Mutations in an antibody Fv designed against the toxin RelE

A helical glutamate, ringed by arginine, histidine and tryptophan side chains of the starting antibody, marked the site on the addiction module toxin RelE from Frankiaceae. A tryptophan-bearing strand lay to one side, and a helix rich in aliphatic residues to the other. Every structure and binding outcome described here was computed, not measured.

Target sequence: MIVDWTGEFDRWLTRAEDQGGRLLAVVVALLQALAELPARPTEESATFKRVRQARRHELWRVAHPFEPDVAVRIICWFPEDDRVVLALIGFDKKPIGDVFYASASARGEALVDAWLRRQEGGAQ

Starting Fv: VH: QVQLVQSGAEVKKPGASVKVSCKAFGYNVTFDAIHWVRQAPGQGLEWVGWIRYQIGTTNYAQKFQGRVTMTRDTSISTAYMELSRLRSDDTAVYYCARRTYFKFALDIWGQGTMVTVSS VL: DIQMTQSPSSVSASVGDRVTIACRASESIDHLLNWYQQRPGKAPQLLIYAATSLQSGVPSRFSGSGSGTDFTLTINSLQPEDFATYYCQQHFSVPITFGGGTKLEIK

Computed backbone of the complex, before any changes:
């Protein structure tokens, strides 16, 4: 799939690149897992799970394909174009409970809304 | 038709400065970084540094710290590298290259700019 | 700083041969290693990123392997256009560093 991302994700990614090291290596592995998807997931796996708290947009989170205990996660969304996945939010701390995911999904859905508005007004 | 086009060859005397431009065509530069890499005649590749288009932050190899300045103009999709206090061992081809955002690799390279420093 | 050591510095081979080129990092760089091909008088071109991933448009005869400190570029069945210099490069931490290069020459 083609991996695209938001300005918020780019800023997080910039910090990961500046830090370098193991954090950057894990981020690259997660982005590769997204890029290697043949299509949007239809089933959950250790790597790809639904964000259950997201009510308006179907959000997924990607975890390390081989080391699920690694804390880094990326929240993503699949536009109607089946060839594209949009990275929304990265975090490098272990998520804690339903309150964290409620906040992350609210933020992720706002980012999807903003992205959709730009697509509708692309020439404006 | 994604490409990077660099400014032409330069001949400079020791102590002078050179400013090389790198213009991007055929893609949106917003989330890109431009790396500068040089190659002395018959030698390998040496990283000079990078600049990010959107936020303008830079990172320079220690060897060039204090002599190199990287800038960009997002309105014309152009990055610049200026190297000051030139010396003969700065003679090299200077490349700009795009860092692709999820690969963290230099996937598009400019044609190179020969900078010759001689008395 | 992470030093990248390539071997051999040069290799002679014939069209159709299988060639391997080694790259060693002075410390673990996980999988954050890239390979470039540079033909004489031309800019480098990306071949492999993230140690094993083939760049779009690169022939399948090229492959990368390894992780940590030891990496290999393999060319299965050399073609005339493959006679070039090959560079590895790490993106694990700044400063970004390249290997010294391996020149692949026609026998």
């Amino acid at each position: 799939m083609i991996v695209d991302w938001t300005g918020e994700f780019d800023r997080w990614l910039t910090r990961a690149e500046d830090q370098g090291g193991r954090l950057l290596a894990v981020v690259v592995a997660l982005l590769q897992a997204l890029a290697e998807l043949p299509a949007r997931p239809t089933e959950e796996s250790a790597t790809f799970k639904r964000v259950r708290q997201a009510r308006r947009h179907e959000l997924w989170r990607v975890a390390h394909p081989f080391e699920p205990d690694v804390a880094v996660r990326i929240i993503c969304w699949f536009p109607e174009d089946d060839r594209v996945v949009l990275a929304l939010i990265g975090f490098d701390k272990k998520p804690i409970g339903d309150v964290f995911y409620a906040s992350a999904s609210a933020r992720g859905e706002a980012l999807v809304d903003a992205w959709l508005r730009r697509q509708e007004g692309g020439a404006q | 038709q994604v490409q990077l086009v660099q400014s032409g060859a330069e001949v400079k005397k020791p102590g002078a400065s050179v400013k090389v431009s790198c213009k991007a065509f055929g893609y949106n530069v917003t989330f890109d970084a431009i790396h500068w890499v040089r190659q002395a005649p018959g030698q390998g590749l040496e990283w000079v540094g990078w600049i990010r288009y959107q936020i303008g932050t830079t990172n320079y190899a220690q060897k060039f710290q204090g002599r190199v300045t990287m800038t960009r103009d997002t309105s014309i999709s152009t990055a610049y590298m200026e190297l000051s206090r030139l010396r003969s061992d700065d003679t090299a081809v200077y490349y700009c290259a795009r860092r692709t955002y999820f690969k963290f690799a230099l996937d598009i390279w400019g044609q190179g700019t020969m900078v010759t420093v001689s008395s | 700083d992470i030093q990248m050591t390539q071997s051999p510095s040069s290799v002679s081979a014939s069209v159709g041969d299988r060639v391997t080129i080694a790259c060693r990092a002075s410390e673990s760089i996980d999988h954050l290693l890239n390979w470039y091909q540079q033909r004489p008088g031309k800019a480098p071109q990306l071949l492999i990123y993230a140690a094993t991933s083939l760049q779009s448009g690169v022939p399948s005869r090229f492959s990368g392997s390894g992780s940590g400190t030891d990496f290999t570029l393999t060319i299965n069945s050399l073609q005339p256009e493959d006679f070039a210099t090959y560079y590895c490069q790490q993106h694990f931490s700044v400063p970004i560093t390249f290997g010294g290069g391996t020149k692949l020459e026609i026998k």

Numbering is sequential along each chain, and antibody residues are labelled heavy or light. Initially, heavy Arg52 and Arg99 formed salt bridges with that glutamate, target Glu17. Heavy Phe31 and Tyr101 lay against target Trp5, while heavy Phe104 and light Leu32 covered target Leu24 and Val28. Each mutant was compared with the parent sequence, the best design up to that point.

The first mutant combined light Ser53Lys and Phe92Tyr and was a better predicted binder, becoming the parent sequence. In CDR-L2, the lysine traded a hydrogen bond to target Gln32 for a salt bridge with target Glu36. In CDR-L3, the tyrosine kept the ring's contacts with target Gly21 and Arg22 and added a hydrogen bond to the latter's backbone. Either polar gain could have contributed.

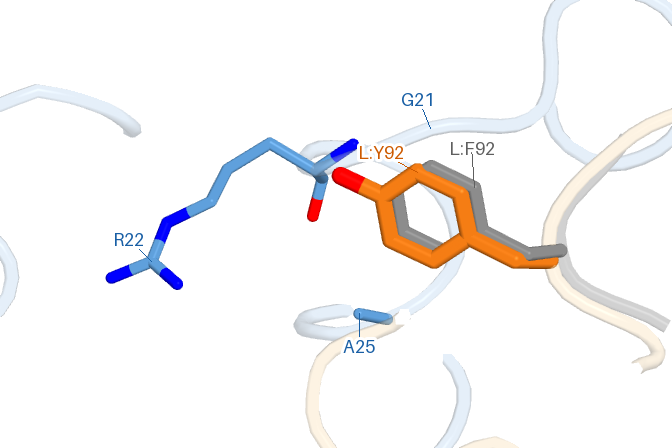
Light Phe92Tyr, with the old side chain gray, the new one orange, and target Gly21, Arg22 and Ala25 blue. In every panel, a dashed line is a polar contact in that particular model; some don't hold up in repeat predictions, and the text doesn't count them.

Heavy Phe31His with Phe104Gly weakened the modelled interaction. The CDR-H1 histidine hydrogen-bonded to target Asp4 and Trp5, but the CDR-H3 glycine gave up packing against target Glu17, Leu24 and Val28. Uncovering that largely nonpolar patch probably cost more than the new bonds returned.

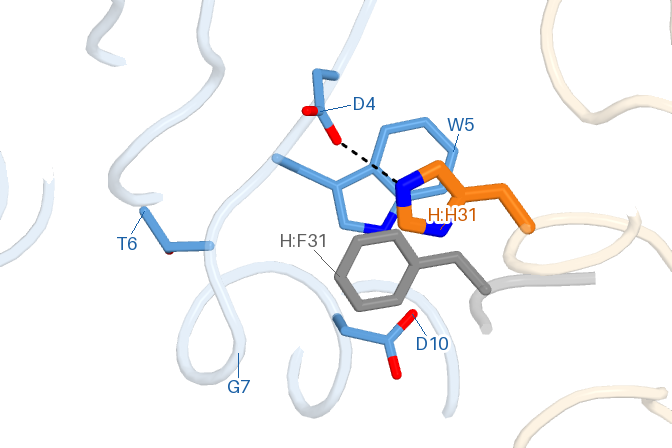
Heavy Phe31His beside target Asp4, Trp5 and Asp10.

Heavy Tyr101Arg with light His31Phe was predicted to be advantageous, and both were carried forward. The arginine stayed against target Trp5 and exchanged the tyrosine's contacts with target Leu13, Glu17 and Leu31 for a salt bridge to target Asp10. In CDR-L1, the phenylalanine extended contact from target Ala25 to Val28 and Ala29. Each suited its surroundings, one acidic and one nonpolar, though their effects were not separated.

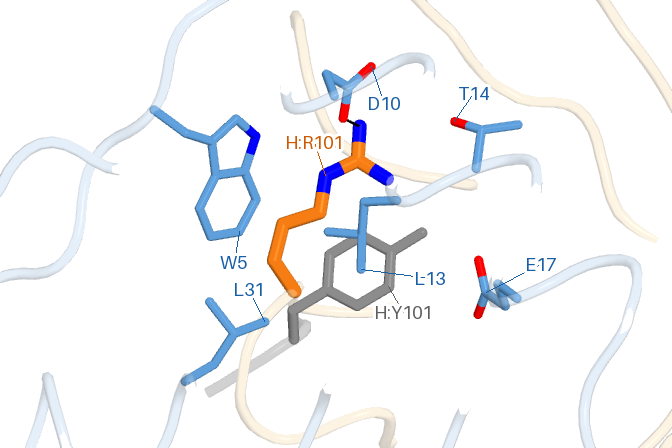
Heavy Tyr101Arg among target Trp5, Asp10, Leu13 and Glu17.

A mutant carrying heavy Phe102Ser and light Tyr49Phe, Lys53Gln and Ser93Arg scored about level with the parent sequence and was not adopted. The serine lost a backbone hydrogen bond to target Gln32 and packing against target Ala35, and the glutamine lost the bridge to target Glu36. Light positions 49 and 93 remained peripheral. The lost contacts thus appeared dispensable here.

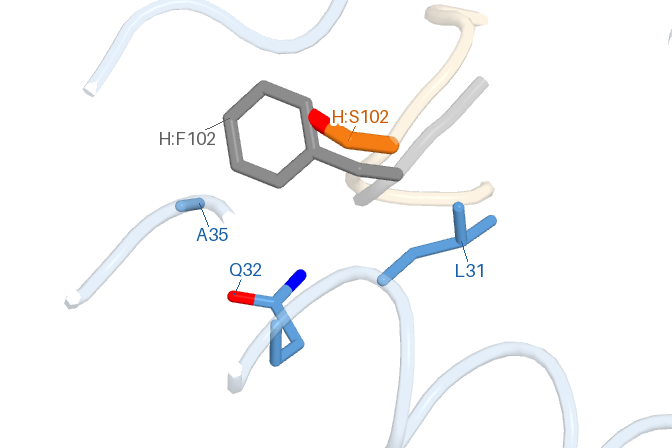
Heavy Phe102Ser near target Leu31, Gln32 and Ala35.

Heavy Ile34Met, Arg52His and Phe102Val with light Val94Pro made the Fv more likely to bind, by the model, and gave the new parent sequence. The CDR-H2 histidine held target Glu17 by a hydrogen bond in place of a salt bridge. The compact heavy Val102 left target Ala35 for Val3, Leu31 and Gln32, perhaps a closer nonpolar fit. The methionine had no steady target contact and the proline only grazed the surface. Elsewhere, heavy Gln54 gained a hydrogen bond to the backbone of target Gly7. No single mutation could be credited.

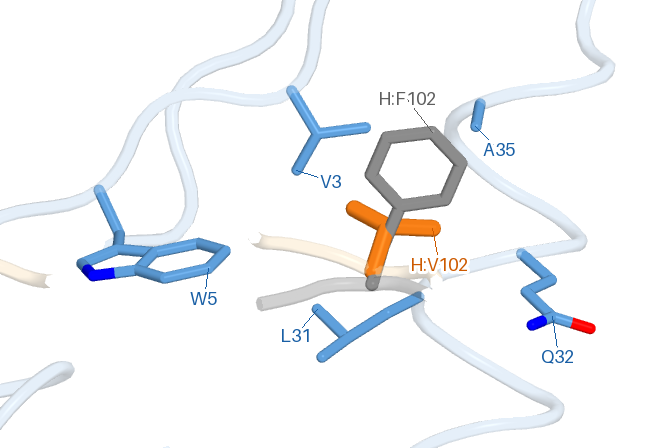
Heavy Phe102Val with target Val3, Leu31, Gln32 and Ala35.

Heavy Val102Thr with the framework mutation light Tyr49Pro was predicted to be tolerated, but was not kept. Threonine, shaped much like valine, preserved the packing against target Val3 and Leu31 and the backbone hydrogen bond to target Gln32. The tyrosine had only brushed that glutamine, so proline removed little direct contact.

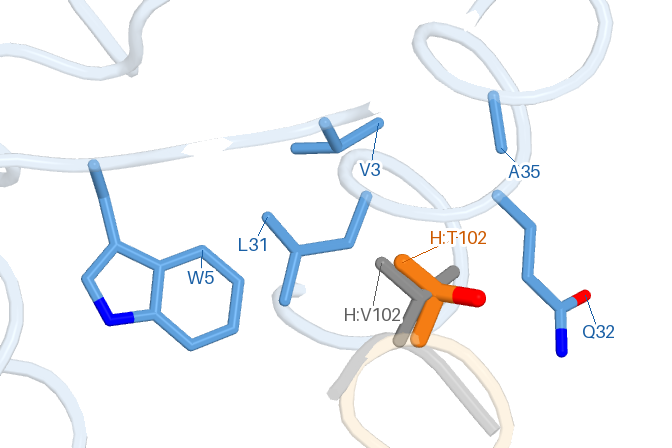
Heavy Val102Thr beside target Val3, Leu31 and Gln32.

Heavy Arg99Glu with Arg101Thr produced a far poorer predicted binder. The arginines had formed salt bridges with target Glu17 and, in this parent, Asp4, respectively. The mutant could not be placed reliably, so its contacts were unknown. Removing both positive charges and adding a carboxylate plausibly set CDR-H3 against an acidic surface that repelled it.

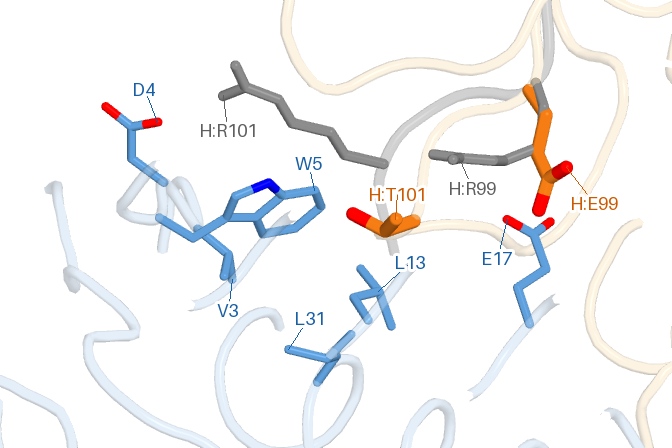
Heavy Arg99Glu and Arg101Thr laid onto the parent's pose, with target Asp4, Trp5 and Glu17.

The combination of heavy His52Ser, Arg101Phe and Lys103Thr with light Leu32Ser scored far below the parent sequence. Heavy Ser52 lost the hydrogen bond to target Glu17, and the phenylalanine lay against target Trp5, Leu13 and Leu31 but could not pair with target Asp4. Light Ser32 relinquished the leucine's packing against target Leu24, Ala25 and Val28, while heavy position 103 stayed marginal. Polar and nonpolar losses probably added up.

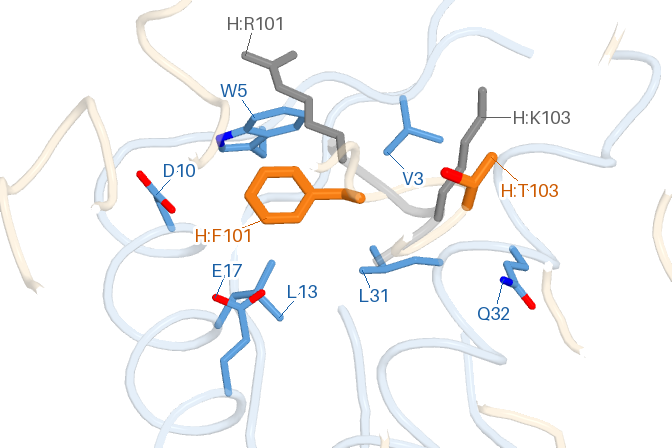
Heavy Arg101Phe and Lys103Thr near target Trp5, Leu13, Leu31 and Gln32.

With heavy Arg99Ser and Phe104Leu, the modelled interaction was essentially unchanged, and the parent sequence stood. The serine gave up the salt bridge to target Glu17, which was apparently not essential. The leucine still covered target Glu17 and Val28 and reached target Leu24. Heavy Arg101 switched from target Asp4 to Asp10 and hydrogen-bonded to target Thr14, possibly compensating.

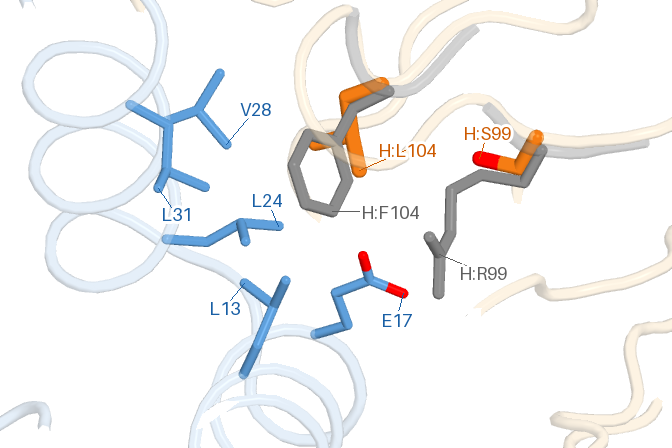
Heavy Arg99Ser and Phe104Leu with target Leu13, Glu17, Leu24 and Val28.

Heavy His52Arg and Arg101Tyr with light Lys53Ser and Pro94Val, all reversions to starting residues, were together predicted to be damaging. Heavy Arg52 regained its bridge to target Glu17, but the tyrosine lost the one to target Asp4, and the serine released target Gln32 and Glu36. The valine hardly met the target. Restoring the central charge pair seemingly did not offset the losses around it.

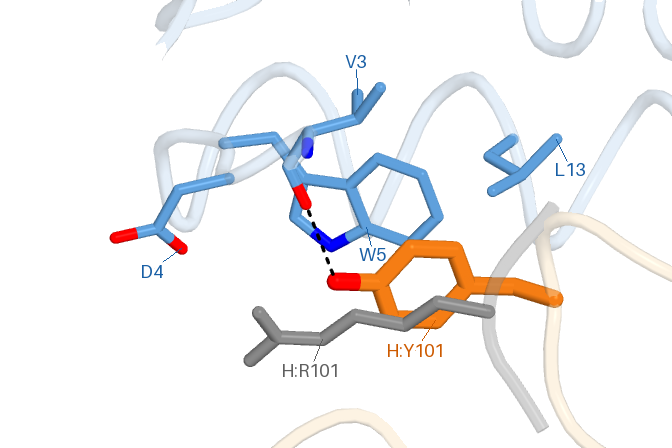
Heavy Arg101Tyr beside target Asp4, Trp5 and Leu13.

Heavy Ile55His and Val102Thr with light Tyr92Gln and Pro94Asn left the Fv less likely to bind, by the model. The histidine hydrogen-bonded to target Thr14 but left target Arg11, and the asparagine stayed at the fringe. The glutamine kept the backbone bond to target Gly21 but lost the ring's contacts with target Arg22 and Ala25. Heavy Trp50 also came away from target Glu17 and Asp18. Since the threonine had been tolerated earlier, lost packing elsewhere was the likelier cause.

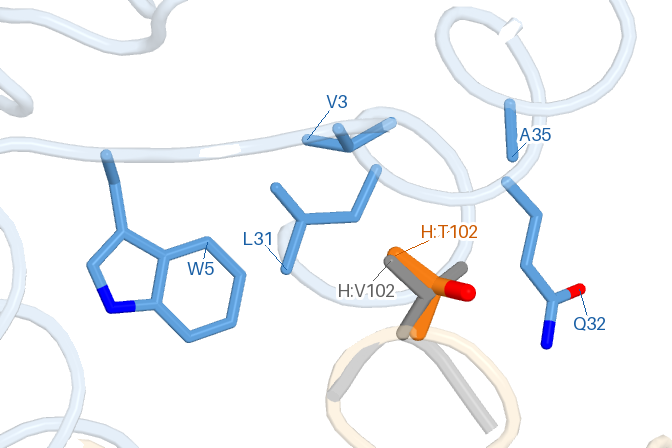
Heavy Val102Thr among target Val3, Leu31, Gln32 and Ala35.

Heavy Val102Tyr with light Leu32Tyr was predicted to be severely damaging. No dependable complex emerged. The valine had fitted against target Val3, Leu31 and Gln32, and the leucine against target Leu24, Ala25 and Val28. Because heavy position 102 had once accommodated phenylalanine, crowding at light position 32 was the more plausible explanation, though it was not tested alone.

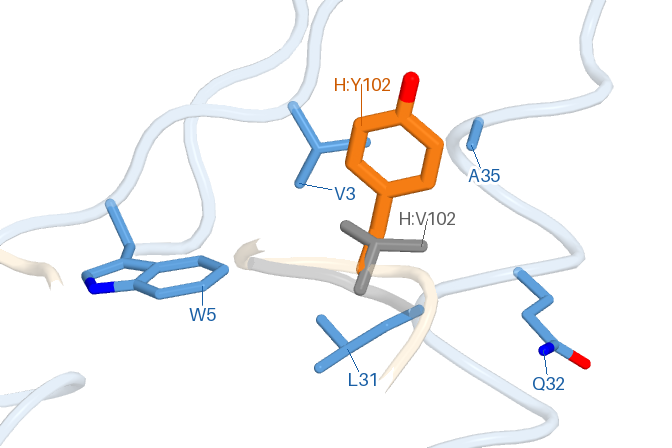
Heavy Val102Tyr laid onto the parent's pose, with target Val3, Leu31 and Gln32.

Heavy Arg101Lys with light Ser93Glu yielded a comparable predicted binder, which was not carried forward. Lysine reproduced the bridge to target Asp4 and the packing against target Trp5, suggesting that either long cationic side chain would serve. The glutamate, like the serine, only skimmed target Gly20 and Gly21.

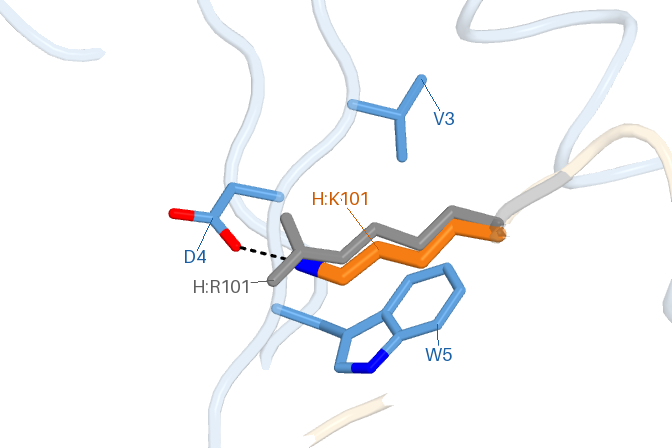
Heavy Arg101Lys near target Val3, Asp4 and Trp5.

The mutant with heavy His52Gln and light Phe31Trp, Tyr92Ala and Pro94Asn scored below the parent sequence. The glutamine lost the hydrogen bond to target Glu17, and the alanine retained only the backbone bond to target Gly21. The tryptophan bonded to the backbone of target Ala25 but no longer covered target Val28, and the asparagine made no steady contact. Heavy Trp50 again lost its packing, so the cost may have been spread across both chains.

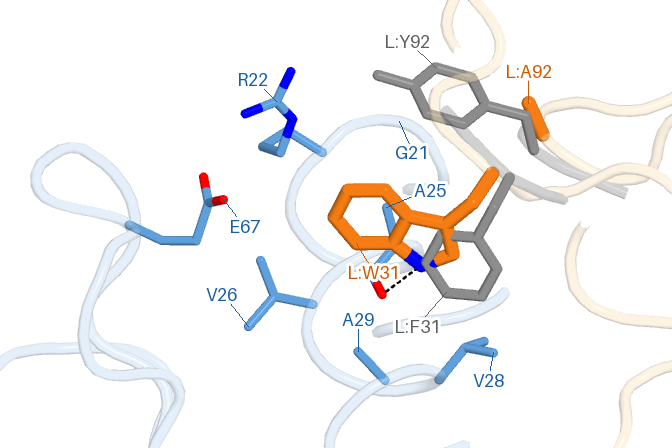
Light Phe31Trp and Tyr92Ala with target Gly21, Arg22, Ala25, Val28 and Ala29.

Heavy Gln54Asn with Ile55Tyr was predicted to be neutral, and the parent sequence was retained. The shorter asparagine kept the hydrogen bond to target Asp10 but lost the one to the backbone of target Gly7. The tyrosine took over that bond while staying against target Arg11, which may explain the even result.

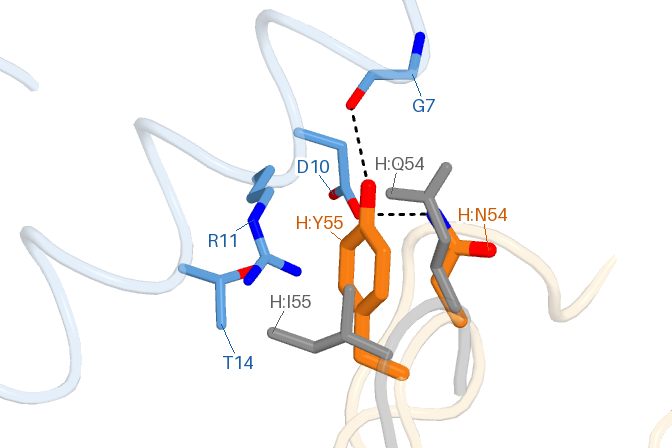
Heavy Gln54Asn and Ile55Tyr beside target Gly7, Asp10, Arg11 and Thr14.

The best design overall was the fifth mutant, a far better predicted binder than the starting Fv, with a confidently modelled interface. It carried heavy Ile34Met, Arg52His, Tyr101Arg and Phe102Val, and light His31Phe, Ser53Lys, Phe92Tyr and Val94Pro.

Final Fv: VH: QVQLVQSGAEVKKPGASVKVSCKAFGYNVTFDAMHWVRQAPGQGLEWVGWIHYQIGTTNYAQKFQGRVTMTRDTSISTAYMELSRLRSDDTAVYYCARRTRVKFALDIWGQGTMVTVSS VL: DIQMTQSPSSVSASVGDRVTIACRASESIDFLLNWYQQRPGKAPQLLIYAATKLQSGVPSRFSGSGSGTDFTLTINSLQPEDFATYYCQQHYSPPITFGGGTKLEIK

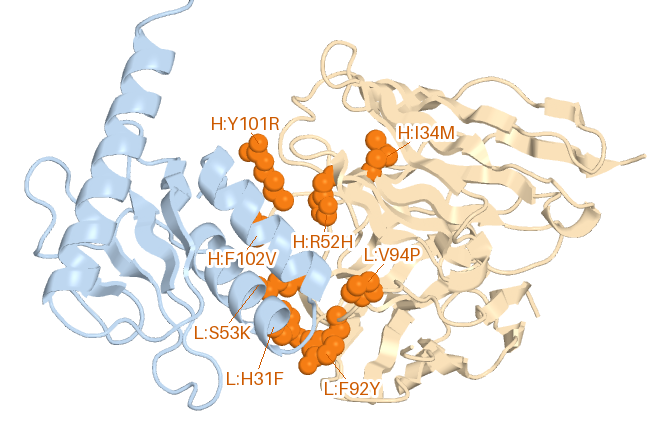
The final complex, with the target pale blue, the Fv pale orange and side chains that differ from the start as orange spheres.

Because mutations always came in groups, the preferences at single positions remained inferences. The predictions favored arginine or lysine at heavy 101, lying against target Trp5 within reach of target Asp4 or Asp10, and histidine at heavy 52, meeting target Glu17 alongside heavy Trp50 and light His91. Along the nonpolar helix from target Leu24 to Leu31, they favored phenylalanine at light 31, leucine at light 32, phenylalanine or leucine at heavy 104, and valine or threonine at heavy 102. At the edges they favored tyrosine at light 92 against target Gly21 and Arg22, proline at light 94 and, less clearly, lysine at light 53 near target Glu36. Light 49 and 93 were permissive. The predictions disfavored combinations that put an acid at heavy 99, removed the charge at heavy 101, stripped the side chain from heavy 104 or the ring from light 92, or replaced light Leu32 with a small polar or bulky aromatic residue.